Q: Which surface of the target does the binder cover?

A: The target is a bacterial PsbP C-terminal domain-containing protein. The binder, an antibody Fv, covers a patch of strands, a neighbouring helix and nearby loops. All structures and binding changes here are computational predictions, not observations.

Q: These are the starting sequences, numbered sequentially along each chain rather than by an antibody scheme.

Target: MQRCSTGRLLLYLLISGLITLQGCSAKEQSMQGMKVGLHIDAVLEFVTEYPLDWSKDRRVVYGTNDGEVRWTYPDDAKIMLRVLSYERPAEISSPAQRLTRELPDYPGQNILVSEKELLPAGEAVHLTAQTPKADVEAYQLTTTSRNYTIALIVPRETLAEYKVMMSEIIQSFNFVE

Binder: VH: EVQLVESGGGLVQPGGSLRLSCAASGFTLSDHIMHWVRQAPGKGLEWVASIVQSYGITSYADSVKGRFTISADTSKNTAYLQMNSLRAEDTAVYYCARHQFQRLLYWGQGTLVTVSS VL: DIQMTQSPSSLSASVGDRVTITCRASQSTNRLPAWYQQKPGKAPKLLIYSASNLQSGVPSRFSGSRSGTDFTLTISSLQPEDFATYYCQQGGIFTLTFGQGTKVEIK

The starting Fv is the reference until a variant beats it. I'm tempted to drop the first step, VH I33V/I57N with VL N30S. Would that mean missing a better binder?

A: No, predicted binding declines sharply. In the reference, VH I33 and I57 rest on target L38 and I40, while VL N30 lies against target L118, L119 and P120, hydrogen bonding to that loop's backbone. Shorter or more polar side chains may loosen these contacts, but the variant has no reliable pose, and no single substitution can be blamed.

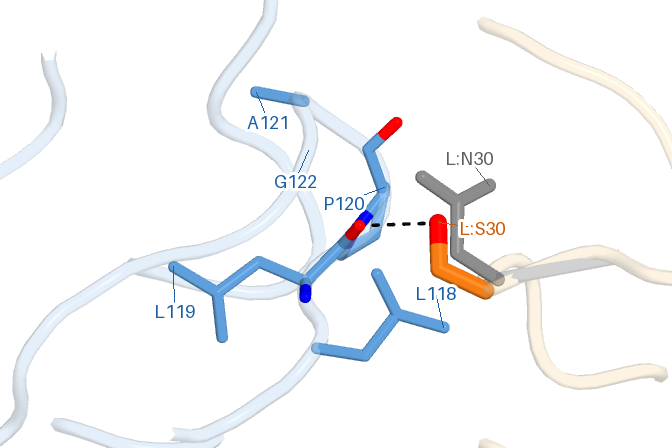
VL N30S beside target L118, L119 and P120, with the old side chain gray, the new one orange and the target blue. These views use one predicted model apiece and draw its polar contacts as dashes; the text goes by what most predictions agree on, which may be fewer bonds.

Q: Does VH F101L reduce affinity for the target?

A: No, it raises predicted affinity and becomes the reference. In CDR-H3, F101 contacts target M31, V36, E49, E168, I169 and S172, and its backbone hydrogen bonds to E49. Leucine gives up I169 and S172 but keeps the rest, while VH Q102 picks up S172. A smaller, still hydrophobic side chain probably settles more comfortably here.

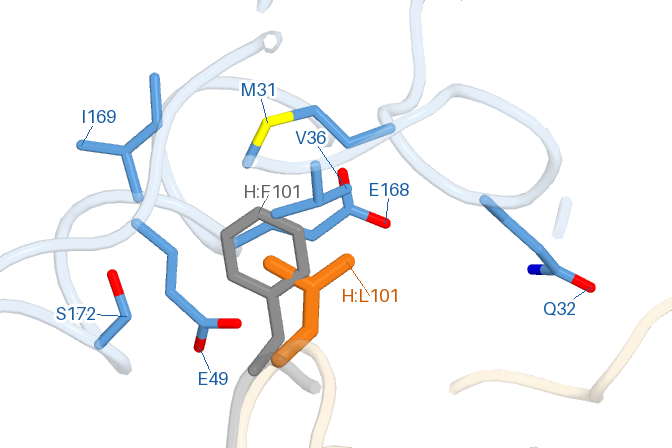
VH F101L among target M31, V36, E49, E168, I169 and S172.

Q: Is VH Q102R tolerated without loss of affinity?

A: No, predicted affinity is lost. Arginine keeps glutamine's contact with target Q171 and the hydrogen bond to its backbone, but trades S172 for P120. It may be costly to confine a long, charged side chain that finds no salt bridge.

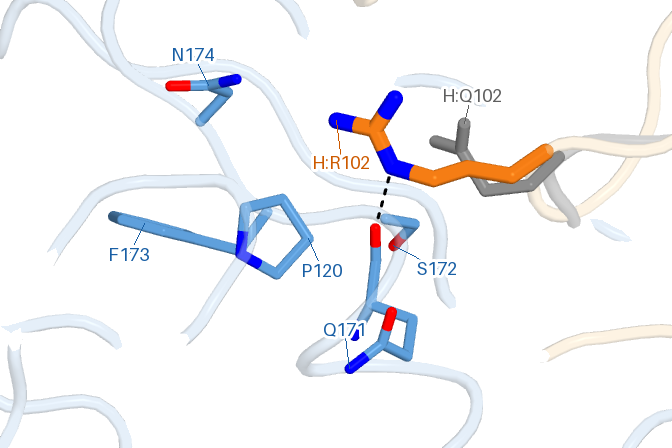
VH Q102R near target P120, Q171 and S172.

Q: Where does VL L32Q land relative to the reference?

A: Below it, in the predictions. This CDR-L1 leucine leans on target Q171, whereas glutamine touches P120 instead. Elsewhere, VH L101 loses target V36, VL Y49 stops packing against target E168, and VL S56 loses its backbone hydrogen bond to target Q32. Leucine's nonpolar bulk may help seat the whole Fv.

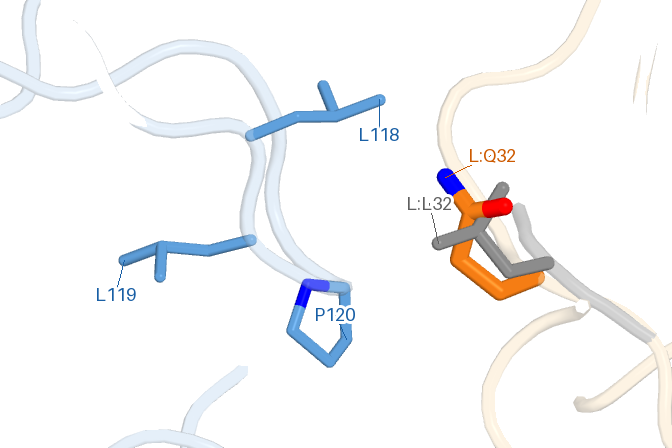
VL L32Q near target L118, L119 and P120, with the old binder overlaid on the new pose.

Q: What happens to binding with VH R103Y?

A: It likely stays put, so R103 remains. The arginine only grazes target Q32, and tyrosine finds no lasting contact. New hydrogen bonds from VH H32 to target V36 and VH Q102 to target E49 may offset contacts lost by VL Y49 and S56.

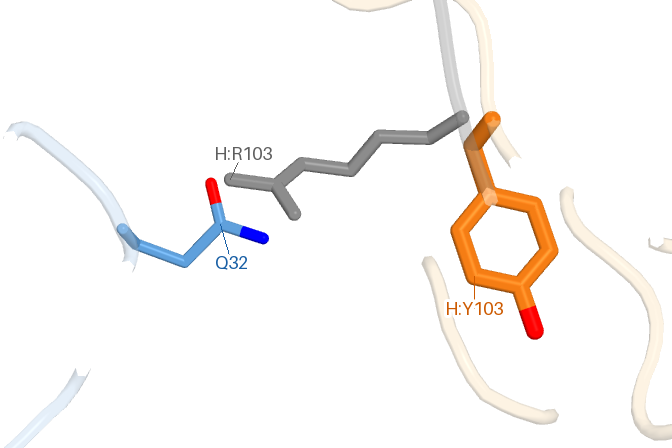
VH R103Y near target Q32.

Q: I'm tempted to drop VH Q102N with VL R31Y/S56D. Would I miss a better binder?

A: Yes, keep it; it is predicted to bind better and becomes the reference. VH N102 retains the hydrogen bond to the target Q171 backbone, despite losing the packing on Q171 and S172. VL Y31 touches target P120, as arginine does, and adds a hydrogen bond to N174. In CDR-L2, VL D56 keeps the backbone bond to target Q32 and now also nestles against it. VL N30 gains a backbone bond to target Q171. These additions plausibly help, but the credit belongs to the set.

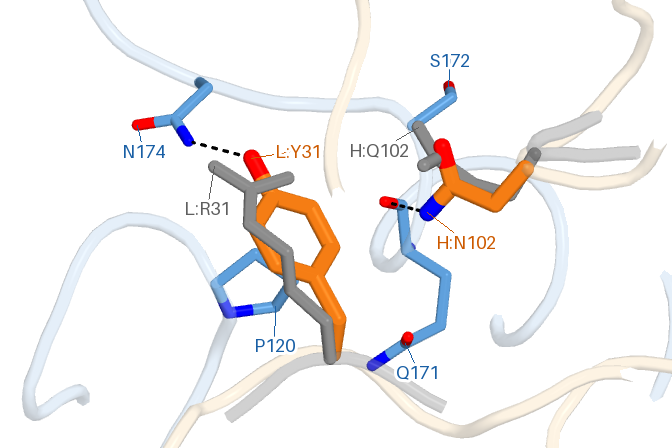
VL R31Y and VH Q102N near target P120, Q171, S172 and N174.

Q: Does VH Y55N with VL G91A/I93L reduce affinity?

A: Yes, predicted affinity falls steeply. In the reference, VH Y55 of CDR-H2 covers target I40 and hydrogen bonds to the backbone of L38 and I40. In CDR-L3, VL I93 touches target V47, while VL G91 has no stable contact. The variant lacks a trustworthy pose, so its new contacts are unknown.

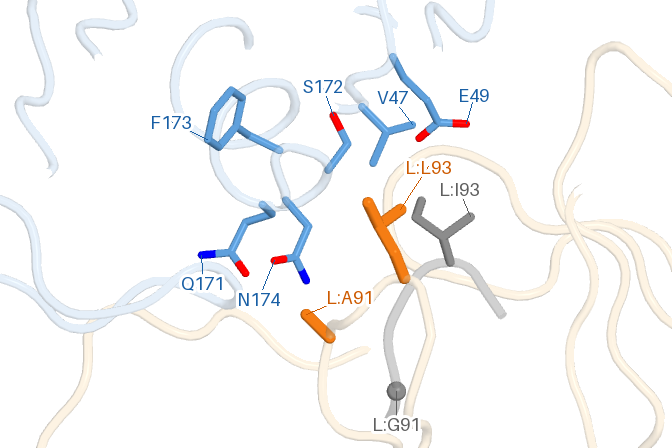
VL I93L and G91A near target V47, E49, Q171 and N174.

Q: Is VH Y55N alone tolerated?

A: No, the predicted loss is large, so this substitution could by itself account for the previous step. Asparagine still touches target I40 but loses the bonds to the strand's backbone. The pose shifts, VH L101 leaves target E168, and VH N102 loses its bond to target Q171. Asparagine seems too short to replace tyrosine's ring and hydroxyl.

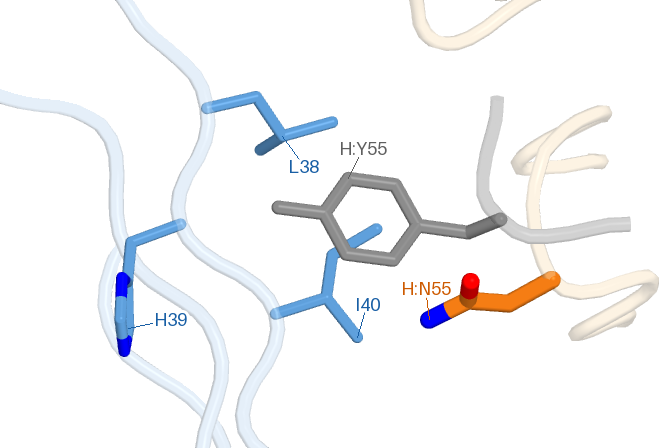
VH Y55N beside target L38, H39 and I40.

Q: Where does VH H99T/L101Y/N102H land against the reference?

A: Far below it in predicted binding, with no dependable pose. H99 only brushes target E49, but L101 sits among target M31, V36, E49 and E168, and N102 bonds to target Q171. Polar rings at both neighbouring positions may fit poorly, though their effects cannot be separated.

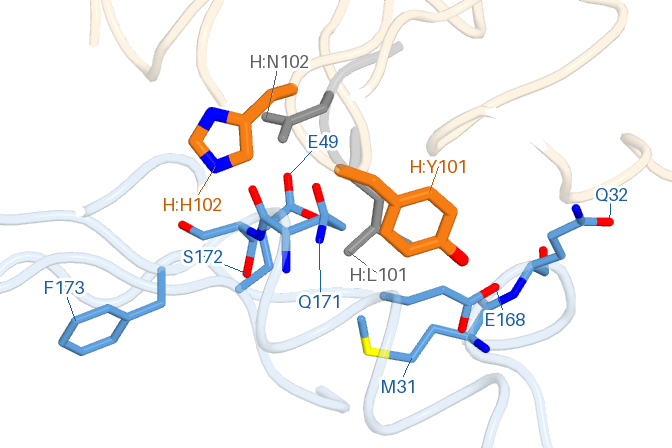
VH L101Y and N102H near target M31, E49, E168 and Q171.

Q: What happens to binding with VH H32L/Y55R and VL D56E?

A: It likely goes down a long way. VH H32 scarcely meets target V36, VH Y55 holds the target strand at L38 and I40, and VL D56 lies against target Q32. Losing the tyrosine is a reasonable suspect given Y55N, but arginine is not tested alone and no convincing pose emerges.

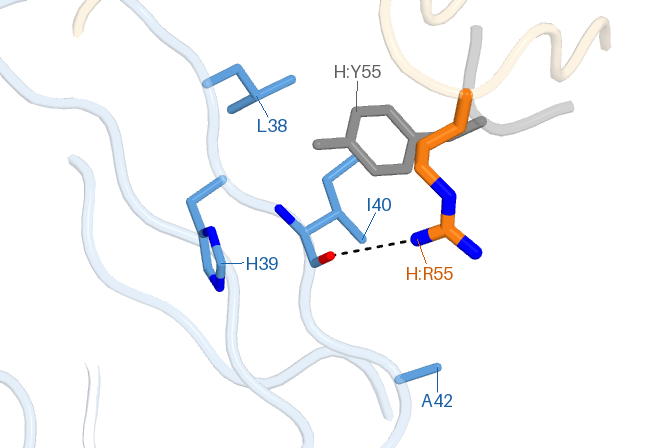
VH Y55R near target L38, H39 and I40.

Q: I'm tempted to drop VH I57T. Would that mean missing a better binder?

A: No, drop it; predicted binding declines greatly. Isoleucine in CDR-H2 rests on target I40, and the smaller, more polar threonine makes no steady contact. The pose moves, pulling VH V52 off target L38 and VL N30 off target L118 and L119, with new VL contacts forming elsewhere. That hydrophobic pairing probably helps fix the Fv's orientation.

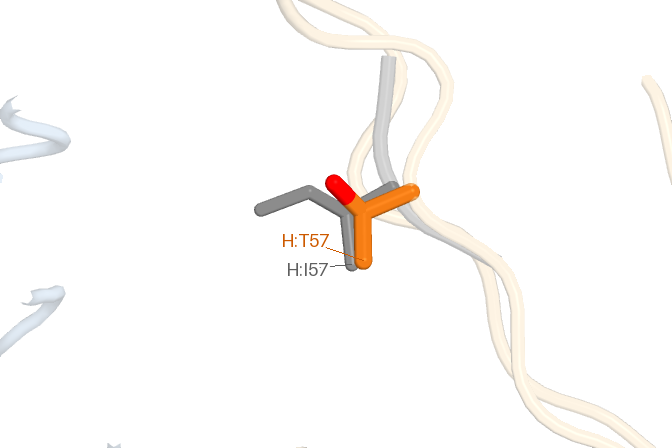
VH I57T, with the old binder overlaid on the new pose and no target residue close enough to draw.

Q: Does VH D31K reduce affinity?

A: Yes, the predicted reduction is large. This CDR-H1 aspartate hardly reaches target L38, and lysine has no lasting contact. Yet VH Y55 loses its bond to target I40, VH L101 loses target E168, and the CDR-L1 contacts rearrange. The charge reversal may matter, but the residue's own contacts do not explain the result.

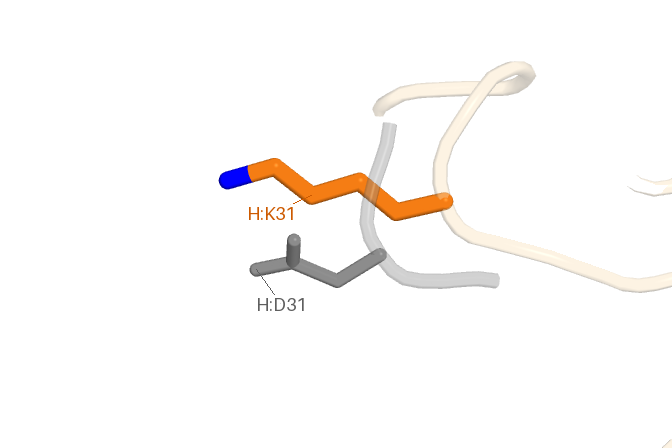
VH D31K, with no target residue close enough to draw.

Q: Is VH L101H with VL L32N/I93Q tolerated?

A: No, much predicted affinity is lost, and the pose is uncertain. The reference has VH L101 beside target M31 and V36, VL L32 against target Q171, and VL I93 on target V47. All become polar, which plausibly strips away nonpolar packing, though the share of each is unknown.

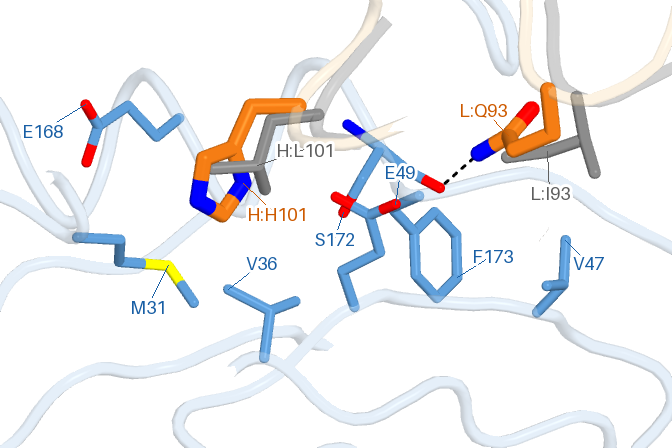
VH L101H and VL I93Q near target M31, V36, V47 and E49.

Q: Where does VH L101K land relative to the reference?

A: Far below it, according to the prediction. Target E49 and E168 might seem to invite a positive charge, but leucine also contacts the hydrophobic M31 and V36. Lysine yields no credible pose. Since phenylalanine and leucine both fit, the site probably needs nonpolar packing more than charge pairing.

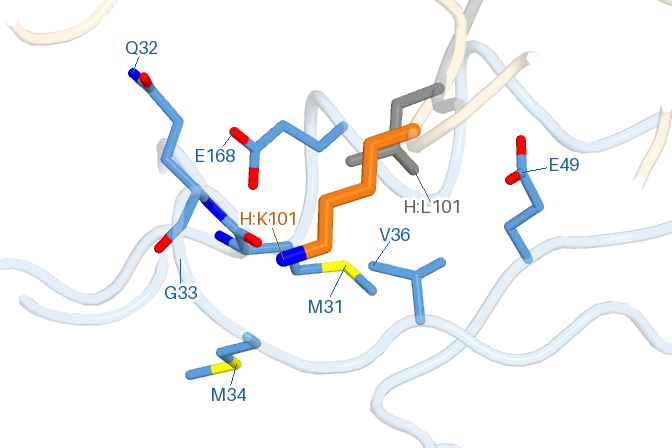
VH L101K near target M31, V36, E49 and E168, with the variant overlaid on the earlier design's pose.

Q: What happens to binding with VH I33E?

A: It likely goes up, and this becomes the reference. In CDR-H1, isoleucine sits against target L38, which glutamate only skims. VL I93 moves from target V47 to N174, and VL F94 gains contact with target I40. A small resettling may help, but the contacts offer no clear explanation.

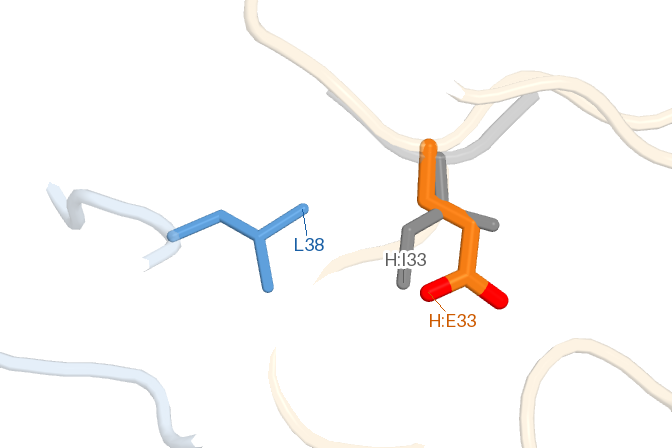
VH I33E beside target L38.

Q: I'm tempted to drop VH I57T on this new reference too. Would I miss a better binder?

A: No, predicted binding declines again, though less severely. Threonine again loses isoleucine's hold on target I40, and VL I93 regains target V47 without making up for it. The loss in both backgrounds suggests that I40 needs a substantial hydrophobic partner.

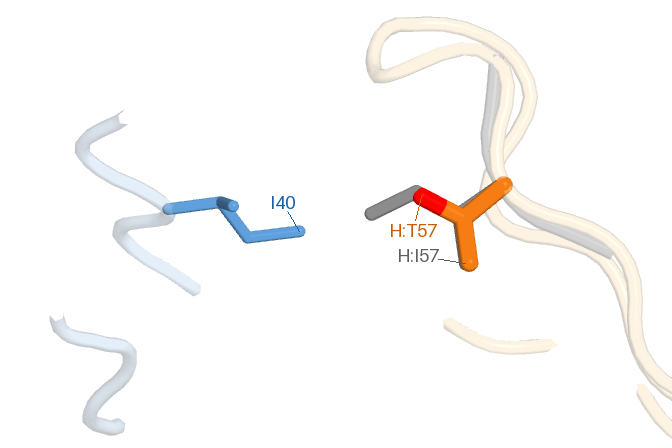
VH I57T near target I40.

Q: Which design is best overall?

A: The one carrying VH I33E/F101L/Q102N and VL R31Y/S56D. It has a confidently modelled interface and is predicted to bind far better than the start.

Its sequence is: VH: EVQLVESGGGLVQPGGSLRLSCAASGFTLSDHEMHWVRQAPGKGLEWVASIVQSYGITSYADSVKGRFTISADTSKNTAYLQMNSLRAEDTAVYYCARHQLNRLLYWGQGTLVTVSS VL: DIQMTQSPSSLSASVGDRVTITCRASQSTNYLPAWYQQKPGKAPKLLIYSASNLQDGVPSRFSGSRSGTDFTLTISSLQPEDFATYYCQQGGIFTLTFGQGTKVEIK

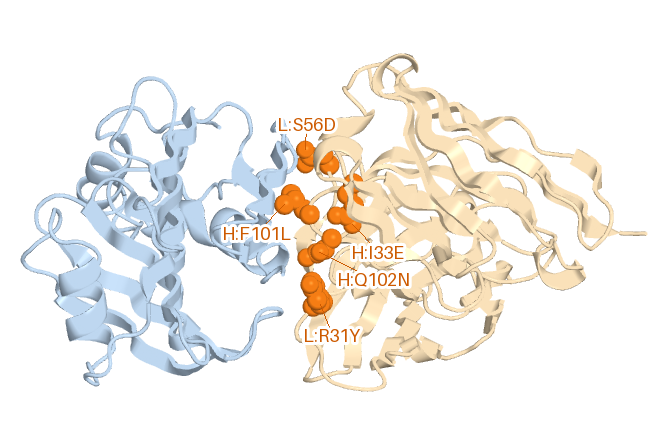
The final complex, with the target pale blue, the binder pale orange and side chains that differ from the start as orange spheres.

Q: What does this target want from a binder?

A: The predictions favor leucine at VH 101, against target M31, V36, E49 and E168, over phenylalanine and especially lysine. They favor hydrophobic cover for target L38 and I40, supplied by VH V52, Y55 and I57 with VL F94. In the final model Y55 contributes packing, without its earlier hydrogen bonds.

Around target Q171, they favor nonpolar VL L32 and a neutral hydrogen-bonding amide at VH 102. VL N30 and Y31 hold the target's P120 loop, with Y31 also bonding to N174, and VL Y49 and D56 engage target Q32. The support for VH N102, VL Y31 and VL D56 is joint rather than individual. At the edge, the predictions favor acidic VH D31 and E33, for reasons the contacts leave open.

They argue against small polar replacements at VH 55 and 57, glutamine at VL 32, lysine at VH 31 or 101, and arginine at VH 102.